# An antibody Fv against a RelE-family toxin

A helix-borne leucine, touched by all three VH loops of the starting antibody, marks this binding site. The target is a RelE-family toxin component of a Campylobacterales toxin-antitoxin system.

Target sequence: MSYEVNVVDEFKKDVKKLFKKYKSIKGDILELIEVLEEDYSVGIHLGNDLYKIRVKNSDVGGKSGGYRVIYYTKLSNNSVYLLTIYSKTQKENIDVKILQPIIDKLNKVVDGEG

Starting Fv: VH: QVQLVQSGAEVKKPGSSVKVSCKASGGNISTDPISWVRQAPGQGLEWMGGIIPLFDETNYAQKFQGRVTITADESTSTAYMELSSLRSEDTAVYYCARERVTKGFNIRMAVWGQGTMVTVSS VL: QSVLTQPPSVSGAPGQRVTISCTGGNSNIGADNAVHWYQQLPGAAPKLLIYGNDKRASGVPDRFSGSQSGTSASLAITGLQADDEADYYCQSNLLYKLILFFGGGTQLTVL

Predicted starting complex, target first:
């Protein structure tokens, strides 16, 4: 099954920040997009249609340097939305409740179009 | 089905510039890398450069560094290639192509525009 | 910098098998670098034929096949038909970079 992978503005801002330090992040994200286009469920389900996935950081050796991506699934539209990305060395955990305004805004736009 | 539709043919004088558009339909230009490839009459394909709108990043082939500018407008799903200081040897068909990344950074051009003929003559 | 090398032309009779080679270096063809193949019919835009060394694009007949060994790749066409007369290009990228290279192209003539 094929899914449309989209990004939100917050994700783009996060990528621009990380790119200052990690020049290979763009290739790492493009690989993730291809994976999620085939199977949205490869990440860890967090509830409320949210998932978290570990993404390799090609600029950092070892297991401790990867990225974390949180994405939202809207299966009625066969769509995946990348919400935020962060480096494990910057944050241990993120409170997914801070993402709710992003999800609410996204759903108003998508549902208003449908 | 993603489609790429390019602007029409152009005739230009040496020393001028040309800007070719490439509109994507049926897809999301923000996450799709777009390449530009040219082909002079009777010659092979030549990669000029590309843009990744998600990252606001462009990459250019060294041959075109300083003469080519590639941009994208995400609101209209349109990429642009501008080539400056045109010469007669820039006469070519210019293609845009949507790149797909497979495992291990293997990049292929899955969808091509119809091509735009640019003729540079004095 | 590495260049992808193809023979300038090949020919074959209808029903025969032909192969087209693509030779590069360690930075653009190898275990971690796939080769992609394009067919360009006269007057048309190129179209993807083979990707990832050996996978056929949608709608491509199984008489087209690809392979890779060392720093070389090969496109094979069996059961050659008049409509196969076209230019064929190989393409790869630099490892970890979004910089692409085409081979010089191979003109296939069907006699």
């Amino acid at each position: 099954m094929s899914y449309e992978v989209n990004v939100v503005d917050e994700f783009k801002k996060d990528v621009k920040k990380l790119f200052k330090k990690y020049k290979s992040i763009k290739g790492d994200i493009l690989e993730l997009i291809e994976v999620l286009e085939e199977d949205y469920s490869v990440g860890i389900h967090l509830g409320n249609d949210l998932y978290k996935i570990r993404v390799k950081n090609s600029d950092v050796g070892g297991k401790s340097g990867g990225y974390r991506v949180i994405y939202y699934t809207k299966l009625s539209n066969n769509s995946v939305y990348l919400l935020t990305i962060y480096s494990k060395t910057q944050k241990e955990n993120i409170d997914v409740k801070i993402l709710q305004p992003i999800i609410d805004k996204l759903n108003k736009v998508v549902d208003g179009e449908g | 089905q993603v489609q790429l539709v390019q602007s029409g043919a152009e005739v230009k004088k040496p020393g001028s510039s040309v800007k070719v558009s490439c509109k994507a339909s049926g897809g999301n230009i923000s996450t799709d890398p777009i390449s530009w490839v040219r082909q002079a009459p009777g010659q092979g394909l030549e990669w000029m450069g590309g843009i990744i709108p998600l990252f606001d990043e462009t990459n250019y082939a060294q041959k075109f560094q300083g003469r080519v500018t590639i941009t994208a407008d995400e609101s209209t799903s349109t990429a642009y290639m501008e080539l400056s200081s045109l010469r007669s040897e820039d006469t070519a068909v210019y293609y845009c192509a949507r790149e797909r990344v497979t495992k291990g950074f293997n990049i292929r051009m899955a969808v091509w525009g119809q091509g735009t003929m640019v003729t540079v003559s004095s | 910098q590495s260049v992808l090398t193809q023979p300038p032309s090949v020919s074959g009779a209808p029903g025969q098998r032909v192969t087209i080679s693509c030779t590069g270096g360690n930075s653009n063809i190898g275990a971690d670098n796939a080769v992609h193949w394009y067919q360009q019919l006269p007057g048309a835009a190129p179209k993807l034929l083979i990707y990832g060394n050996d996978k056929r694009a949608s709608g491509v007949p199984d008489r087209f096949s690809g392979s890779q060994s060392g720093t070389s790749a090969s496109l094979a066409i069996t059961g050659l038909q008049a409509d196969d007369e076209a230019d064929y290009y190989c393409q790869s990228n630099l490892l970890y970079k979004l910089i692409l290279f085409f081979g010089g192209g191979t003109q296939l003539t069907v006699l």

All structures, and every gain, loss or lack of change, are estimated by computation rather than measured. Numbering runs sequentially along each chain. Binder residues are marked VH, since no replacement falls in VL, and unmarked residues belong to the target. Each mutant is compared with the parent sequence, meaning the best design at that point.

## The helical face and neighboring strand

The first mutant is VH Glu57Leu/Val101Pro. In the parent sequence, VH Glu57 forms a salt bridge with Lys26, and VH Val101 rests against Leu30. Where both replacements are made, predicted affinity slips. No reliable pose emerges, so the lost charge cannot be separated from any backbone constraint imposed by proline.

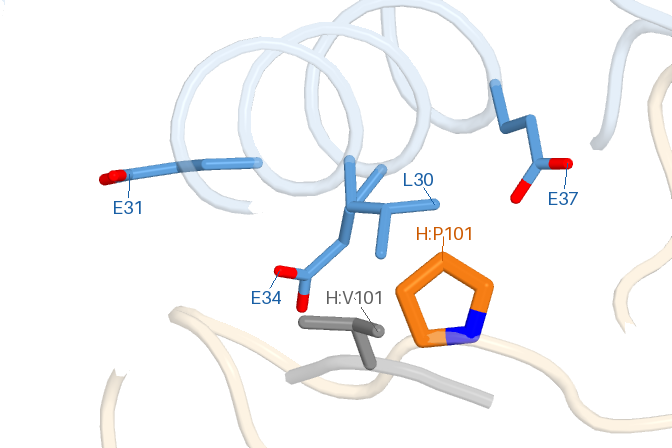
VH Val101Pro is shown with the old side chain gray, the new one orange, and target Leu30, Glu31, Glu34 and Glu37 blue. These views use one predicted model apiece and draw its polar contacts as dashes; only those that persist from model to model count as bonds in the text.

VH Thr31Ile alters a CDR-H1 residue lying against Val7 and Ile33. The mutant is predicted to perform like the parent sequence and is not retained. Isoleucine also reaches Val5, and VH Ser30 gains a hydrogen bond to Lys12, but VH Leu54 leaves Val7. These changes may cancel.

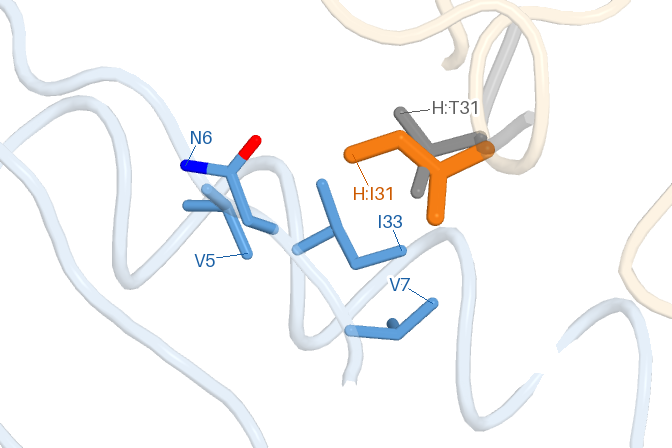
VH Thr31Ile appears with target Val5, Asn6, Val7 and Ile33.

VH Gly104Pro replaces a CDR-H3 glycine whose backbone hydrogen-bonds to Glu31. Predicted affinity stays about the same, and glycine is kept. Proline, which has no amide hydrogen, makes no persistent contact, while VH Asn28 gains packing against Glu4. The lost bond seems either minor or compensated.

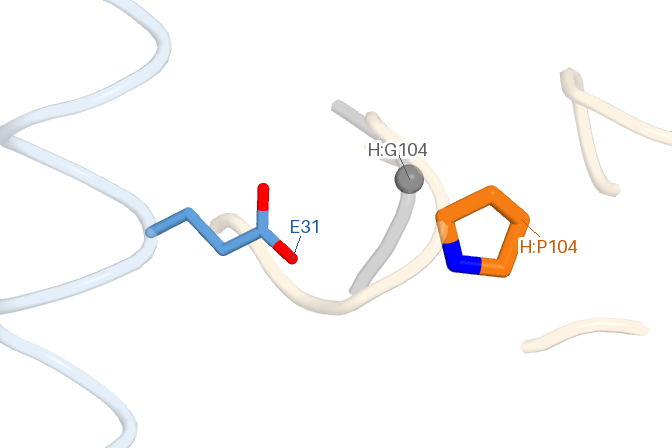
VH Gly104Pro appears with target Glu31.

VH Glu57Arg reverses the CDR-H2 charge paired with Lys26. With this replacement, modelled affinity falls. The complex cannot be placed with confidence, but arginine would plausibly repel the lysine that glutamate attracts.

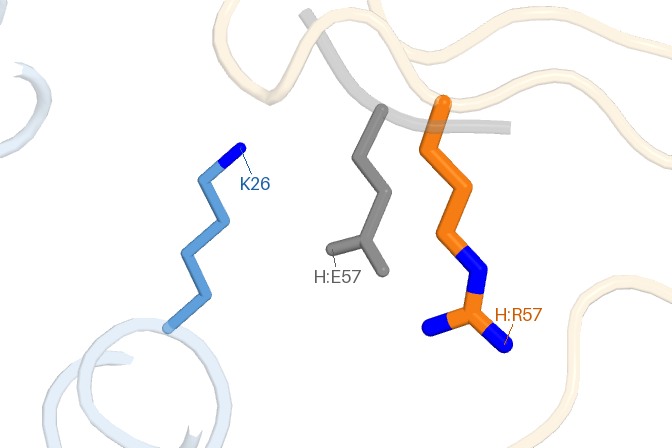
VH Glu57Arg appears with target Lys26.

VH Glu57Leu, now alone, exchanges the same partner of Lys26 for a hydrophobic residue. The binder is predicted to underperform the parent sequence, again without a dependable pose. Since neutral and positive replacements both lose ground, the negative charge itself probably matters.

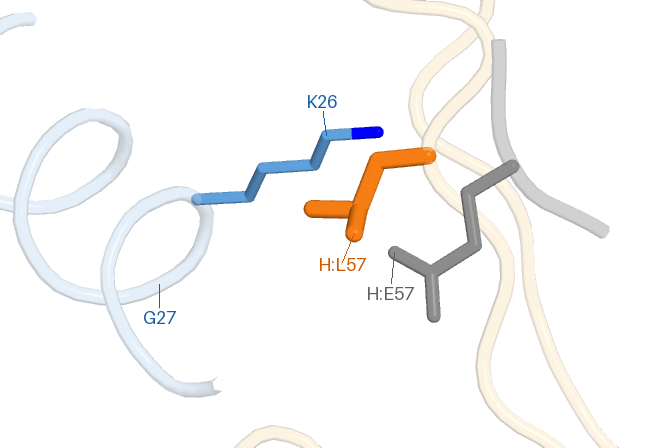
VH Glu57Leu appears with target Lys26 and Gly27.

VH Leu54Phe/Lys103His changes a CDR-H2 leucine resting on Val7 and a CDR-H3 lysine that grazes Glu31. Predicted affinity goes down. The binding geometry is uncertain, and although the larger ring may crowd the surface near Val7, neither replacement can be singled out.

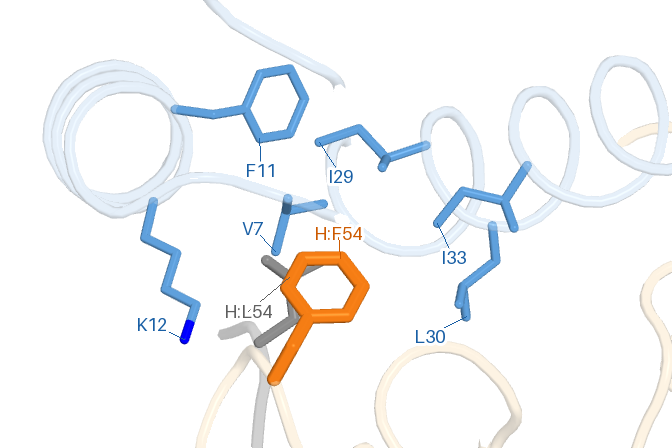
VH Leu54Phe appears with target Val7, Phe11, Lys12, Ile29, Leu30 and Ile33.

VH Thr31Val swaps a hydroxyl for a methyl group beside Val7 and Ile33. Here computed affinity climbs, and the mutant becomes the parent sequence. Valine contacts Val5 and Ile33. VH Asn28 now meets Glu4 and hydrogen-bonds to the Val5 backbone, while VH Asp56 forms a salt bridge with Lys16. Because isoleucine also reaches Val5 without benefit, the advantage probably comes from adding hydrophobicity while keeping threonine's size.

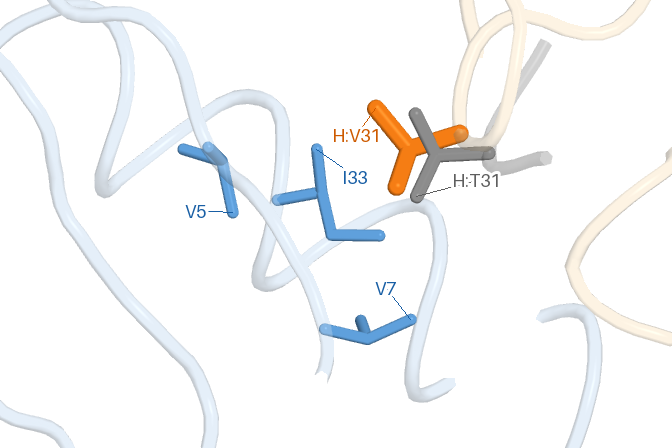
VH Thr31Val appears with target Val5, Val7 and Ile33.

## The acidic helix edge and nearby packing

VH Lys103Arg changes the residue lightly touching Glu31 while preserving its charge. The mutant is expected to bind less well than the parent sequence. Arginine finds no stable partner, and the VH Gly104 backbone bond to Glu31 disappears. Losing that bond is tolerated in the VH Gly104Pro mutant, so it does not fully explain this result.

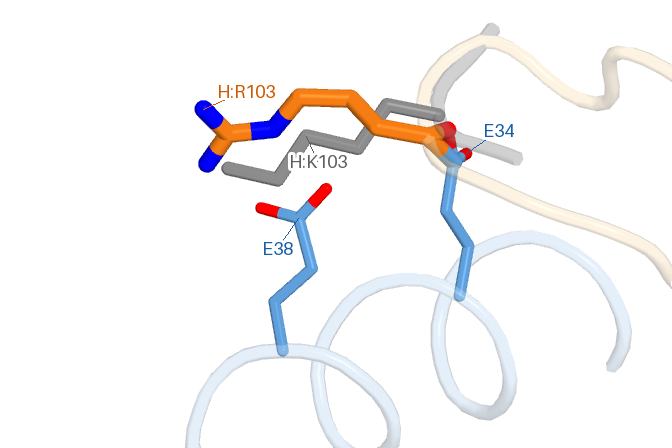
VH Lys103Arg appears with target Glu34 and Glu38, with the old binder superimposed on the new pose.

VH Asp32Leu/Phe55Gln removes a CDR-H1 carboxylate near the like-charged Glu37, together with a CDR-H2 ring packed against Val15, Lys26, Ile29 and Leu30. Predicted affinity drops sharply, and no convincing pose is found. Loss of the ring's broad hydrophobic contact is a plausible cause, though neither replacement is tested alone.

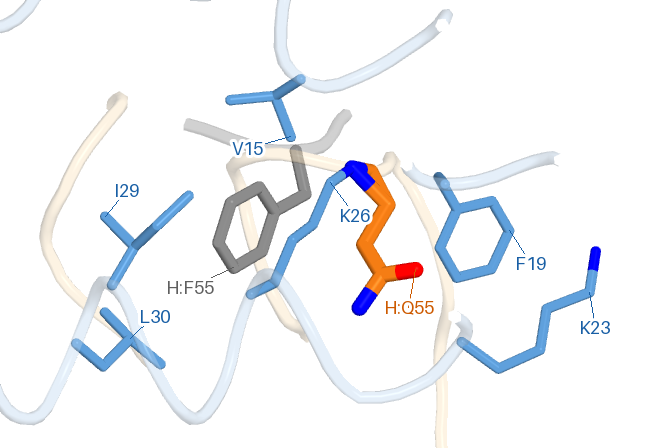
VH Phe55Gln appears with target Val15, Phe19, Lys23, Lys26, Ile29 and Leu30.

VH Asp32Asn converts that carboxylate near Glu37 into an amide of similar size. With this replacement, modelled affinity climbs steeply, giving a new parent sequence. Asparagine only brushes Glu37, which suggests that relief of repulsion drives the gain. VH Asn28 adds backbone and side-chain hydrogen bonds with Glu4 and trades its bond to Asn6 for packing. Packing is lost between VH Pro33 and Leu30 and between VH Glu57 and Lys26.

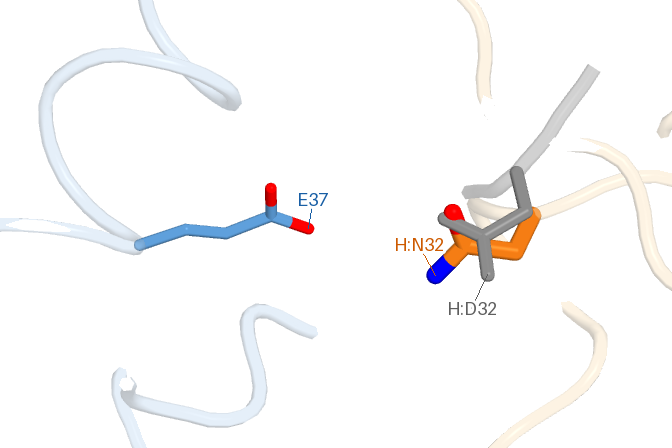
VH Asp32Asn appears with target Glu37.

VH Thr102Asn replaces a CDR-H3 threonine seated against Glu34. The binder is predicted to underperform the parent sequence by a wide margin. Asparagine scarcely reaches Glu34, which VH Arg100 now contacts, and VH Arg98 switches its salt bridge from Glu4 to Glu37. VH Asn28 trades packing on Asn6 for a hydrogen bond and loses its bond to Val5. Threonine's branched shape may help position the loop.

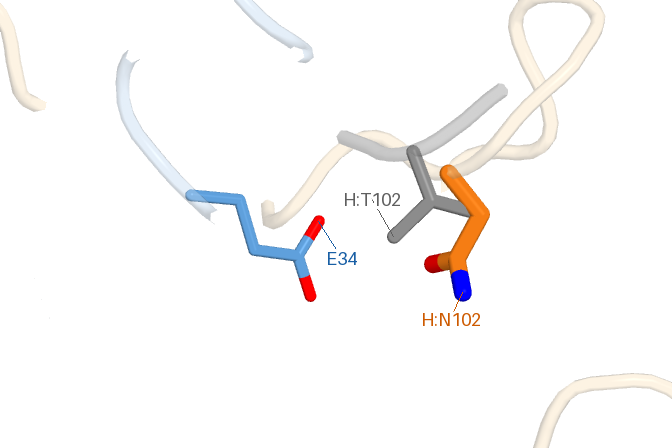
VH Thr102Asn appears with target Glu34, with the old binder superimposed on the new pose.

## The strand edge and adjoining hydrophobic surface

VH Leu54Ile moves the branch point of a side chain touching Val7 and Phe11. Predicted affinity goes down markedly. Isoleucine keeps both partners, and new polar contacts join VH Asn28 to Asn6, VH Asn32 to Glu37 and VH Arg108 to Glu34. The contacts do not explain the loss, which may reflect a subtler mismatch of shape.

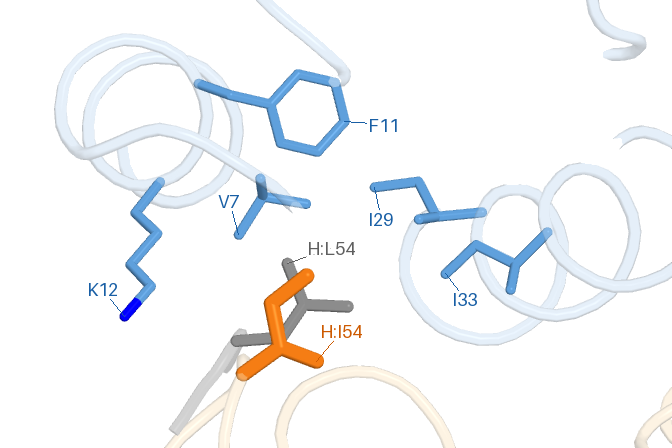
VH Leu54Ile appears with target Val7, Phe11, Lys12, Ile29 and Ile33.

VH Asn28Ser shortens a CDR-H1 residue that hydrogen-bonds to Glu4 and the Val5 backbone and lies against Asn6. Where this replacement is made, computed affinity falls steeply. Serine only skims Glu4 and Asn6, although VH Arg108 gains a salt bridge with Glu34. The hydroxyl probably lacks the reach and bonding capacity of the amide.

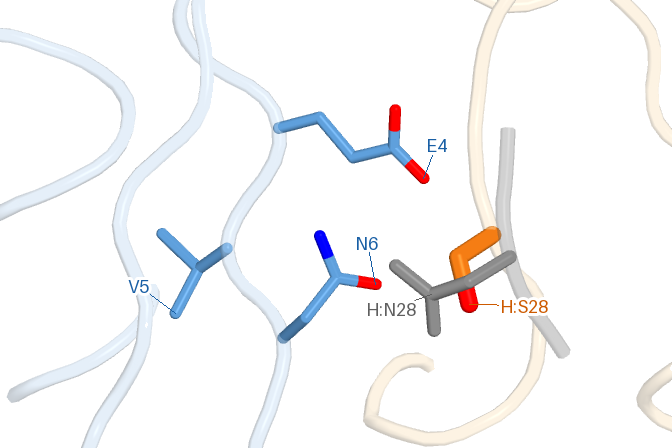
VH Asn28Ser appears with target Glu4, Val5 and Asn6.

VH Pro53Leu replaces a CDR-H2 proline in marginal contact with Lys12. The mutant is predicted to fall far short of the parent sequence. Leucine makes no lasting contact. VH Pro33 and VH Ile52 settle against Leu30, VH Arg98 moves from Glu4 to Glu37, and VH Asn28 loses part of its hold on the strand. Proline may therefore serve mainly to shape the loop.

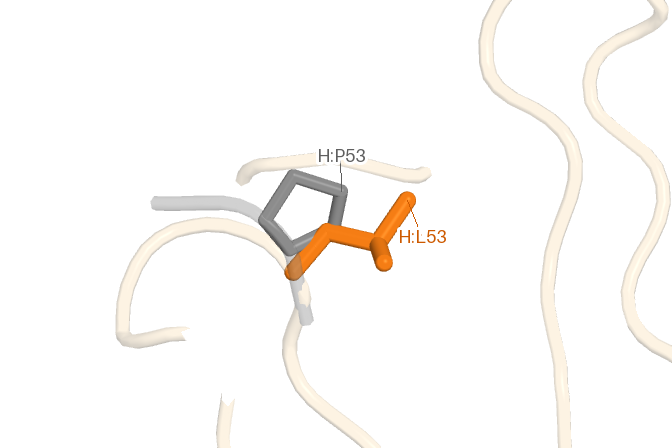
VH Pro53Leu is shown with no target residue near enough to draw.

## CDR-H3 on the helix and CDR-H1 on the strand

VH Arg100His/Phe105Tyr changes an arginine salt-bridged to Glu37 and a ring lying over Lys26, Gly27 and Leu30. Predicted affinity goes up, and both replacements enter the parent sequence. Histidine hydrogen-bonds to Glu37, tyrosine keeps the Lys26 and Leu30 contacts, and framework VH Glu74 approaches the like-charged Asp9. The pair may fit the helix better, but the contacts offer no clear explanation, and neither replacement can be credited alone.

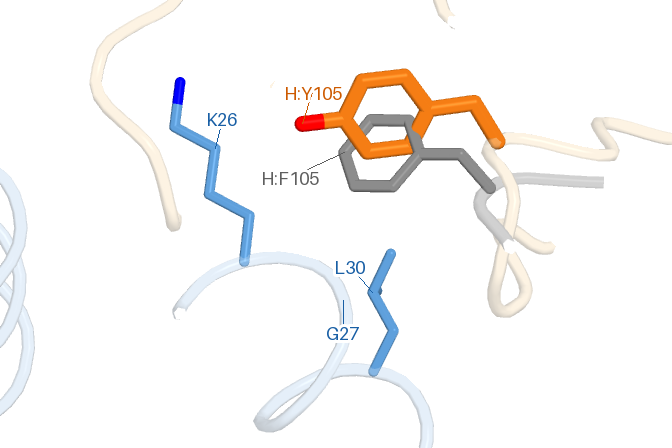
VH Phe105Tyr appears with target Lys26, Gly27 and Leu30.

VH Thr102Asn recurs in this new background, where threonine still rests on Glu34. With the replacement made, modelled affinity slips. Asparagine maintains the Glu34 contact this time, but VH Val31 parts from Val5. Both mutants at this position disturb contacts with the strand, suggesting an effect on how the whole Fv sits.

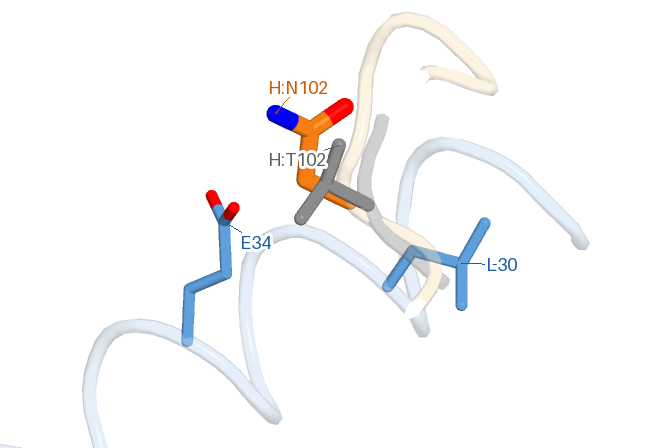
VH Thr102Asn appears with target Leu30 and Glu34.

VH Asn28Ser/Lys103Arg changes the asparagine engaging Glu4, Val5 and Asn6, and a lysine that now has a salt bridge to Glu31 and a backbone hydrogen bond to Glu34. The binder is predicted to underperform the parent sequence. Serine bonds only to Asn6, and arginine retains only Glu31. VH Val31 loses Val5, VH Tyr105 gains Gly27, and VH Glu74 moves away from Asp9. Each replacement is unfavorable alone in an earlier background, so both may contribute.

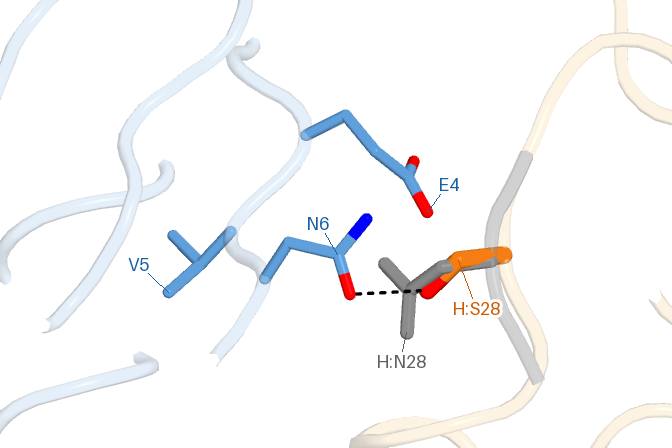
VH Asn28Ser appears with target Glu4, Val5 and Asn6.

## The interface as a whole

The best design carries VH Thr31Val/Asp32Asn/Arg100His/Phe105Tyr. Its interface is modelled with confidence, and it is predicted to bind far better than the starting Fv.

Final Fv: VH: QVQLVQSGAEVKKPGSSVKVSCKASGGNISVNPISWVRQAPGQGLEWMGGIIPLFDETNYAQKFQGRVTITADESTSTAYMELSSLRSEDTAVYYCAREHVTKGYNIRMAVWGQGTMVTVSS VL: QSVLTQPPSVSGAPGQRVTISCTGGNSNIGADNAVHWYQQLPGAAPKLLIYGNDKRASGVPDRFSGSQSGTSASLAITGLQADDEADYYCQSNLLYKLILFFGGGTQLTVL

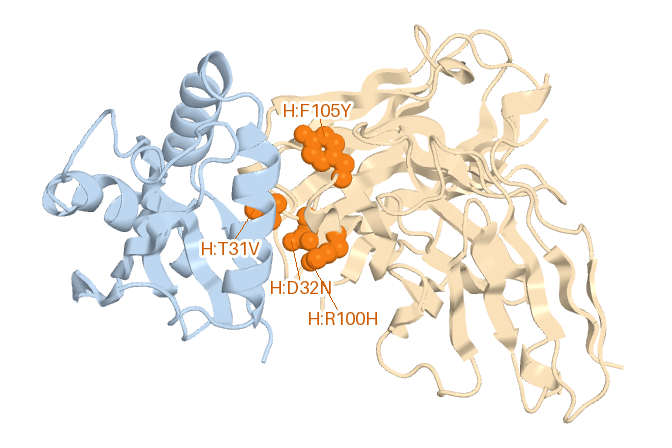
The final complex is shown with the target pale blue, the binder pale orange, and side chains that differ from the start as orange spheres.

Along the target strand, the predictions favor an amide at VH 28 to bond with Glu4 and Val5, and a compact valine at VH 31 between the strand and Ile33. They keep VH Leu54 against Val7 and Phe11, with aromatic rings at VH 55 and VH 105 and valine at VH 101 around Leu30.

The favored charges complement the target: acidic VH 56, VH 57 and VH 74 face Lys16, Lys26 and Lys12, while VH Arg98 and VH Lys103 face Glu4 and Glu31. Near Glu37, the predictions prefer neutral asparagine at VH 32, and histidine at VH 100 when accompanied by VH Tyr105.

They disfavor a carboxylate beside Glu37, loss of the acid facing Lys26, and leucine in place of VH Pro53. Even conservative replacements carry a predicted cost, including serine at VH 28, isoleucine at VH 54, asparagine at VH 102 and arginine at VH 103.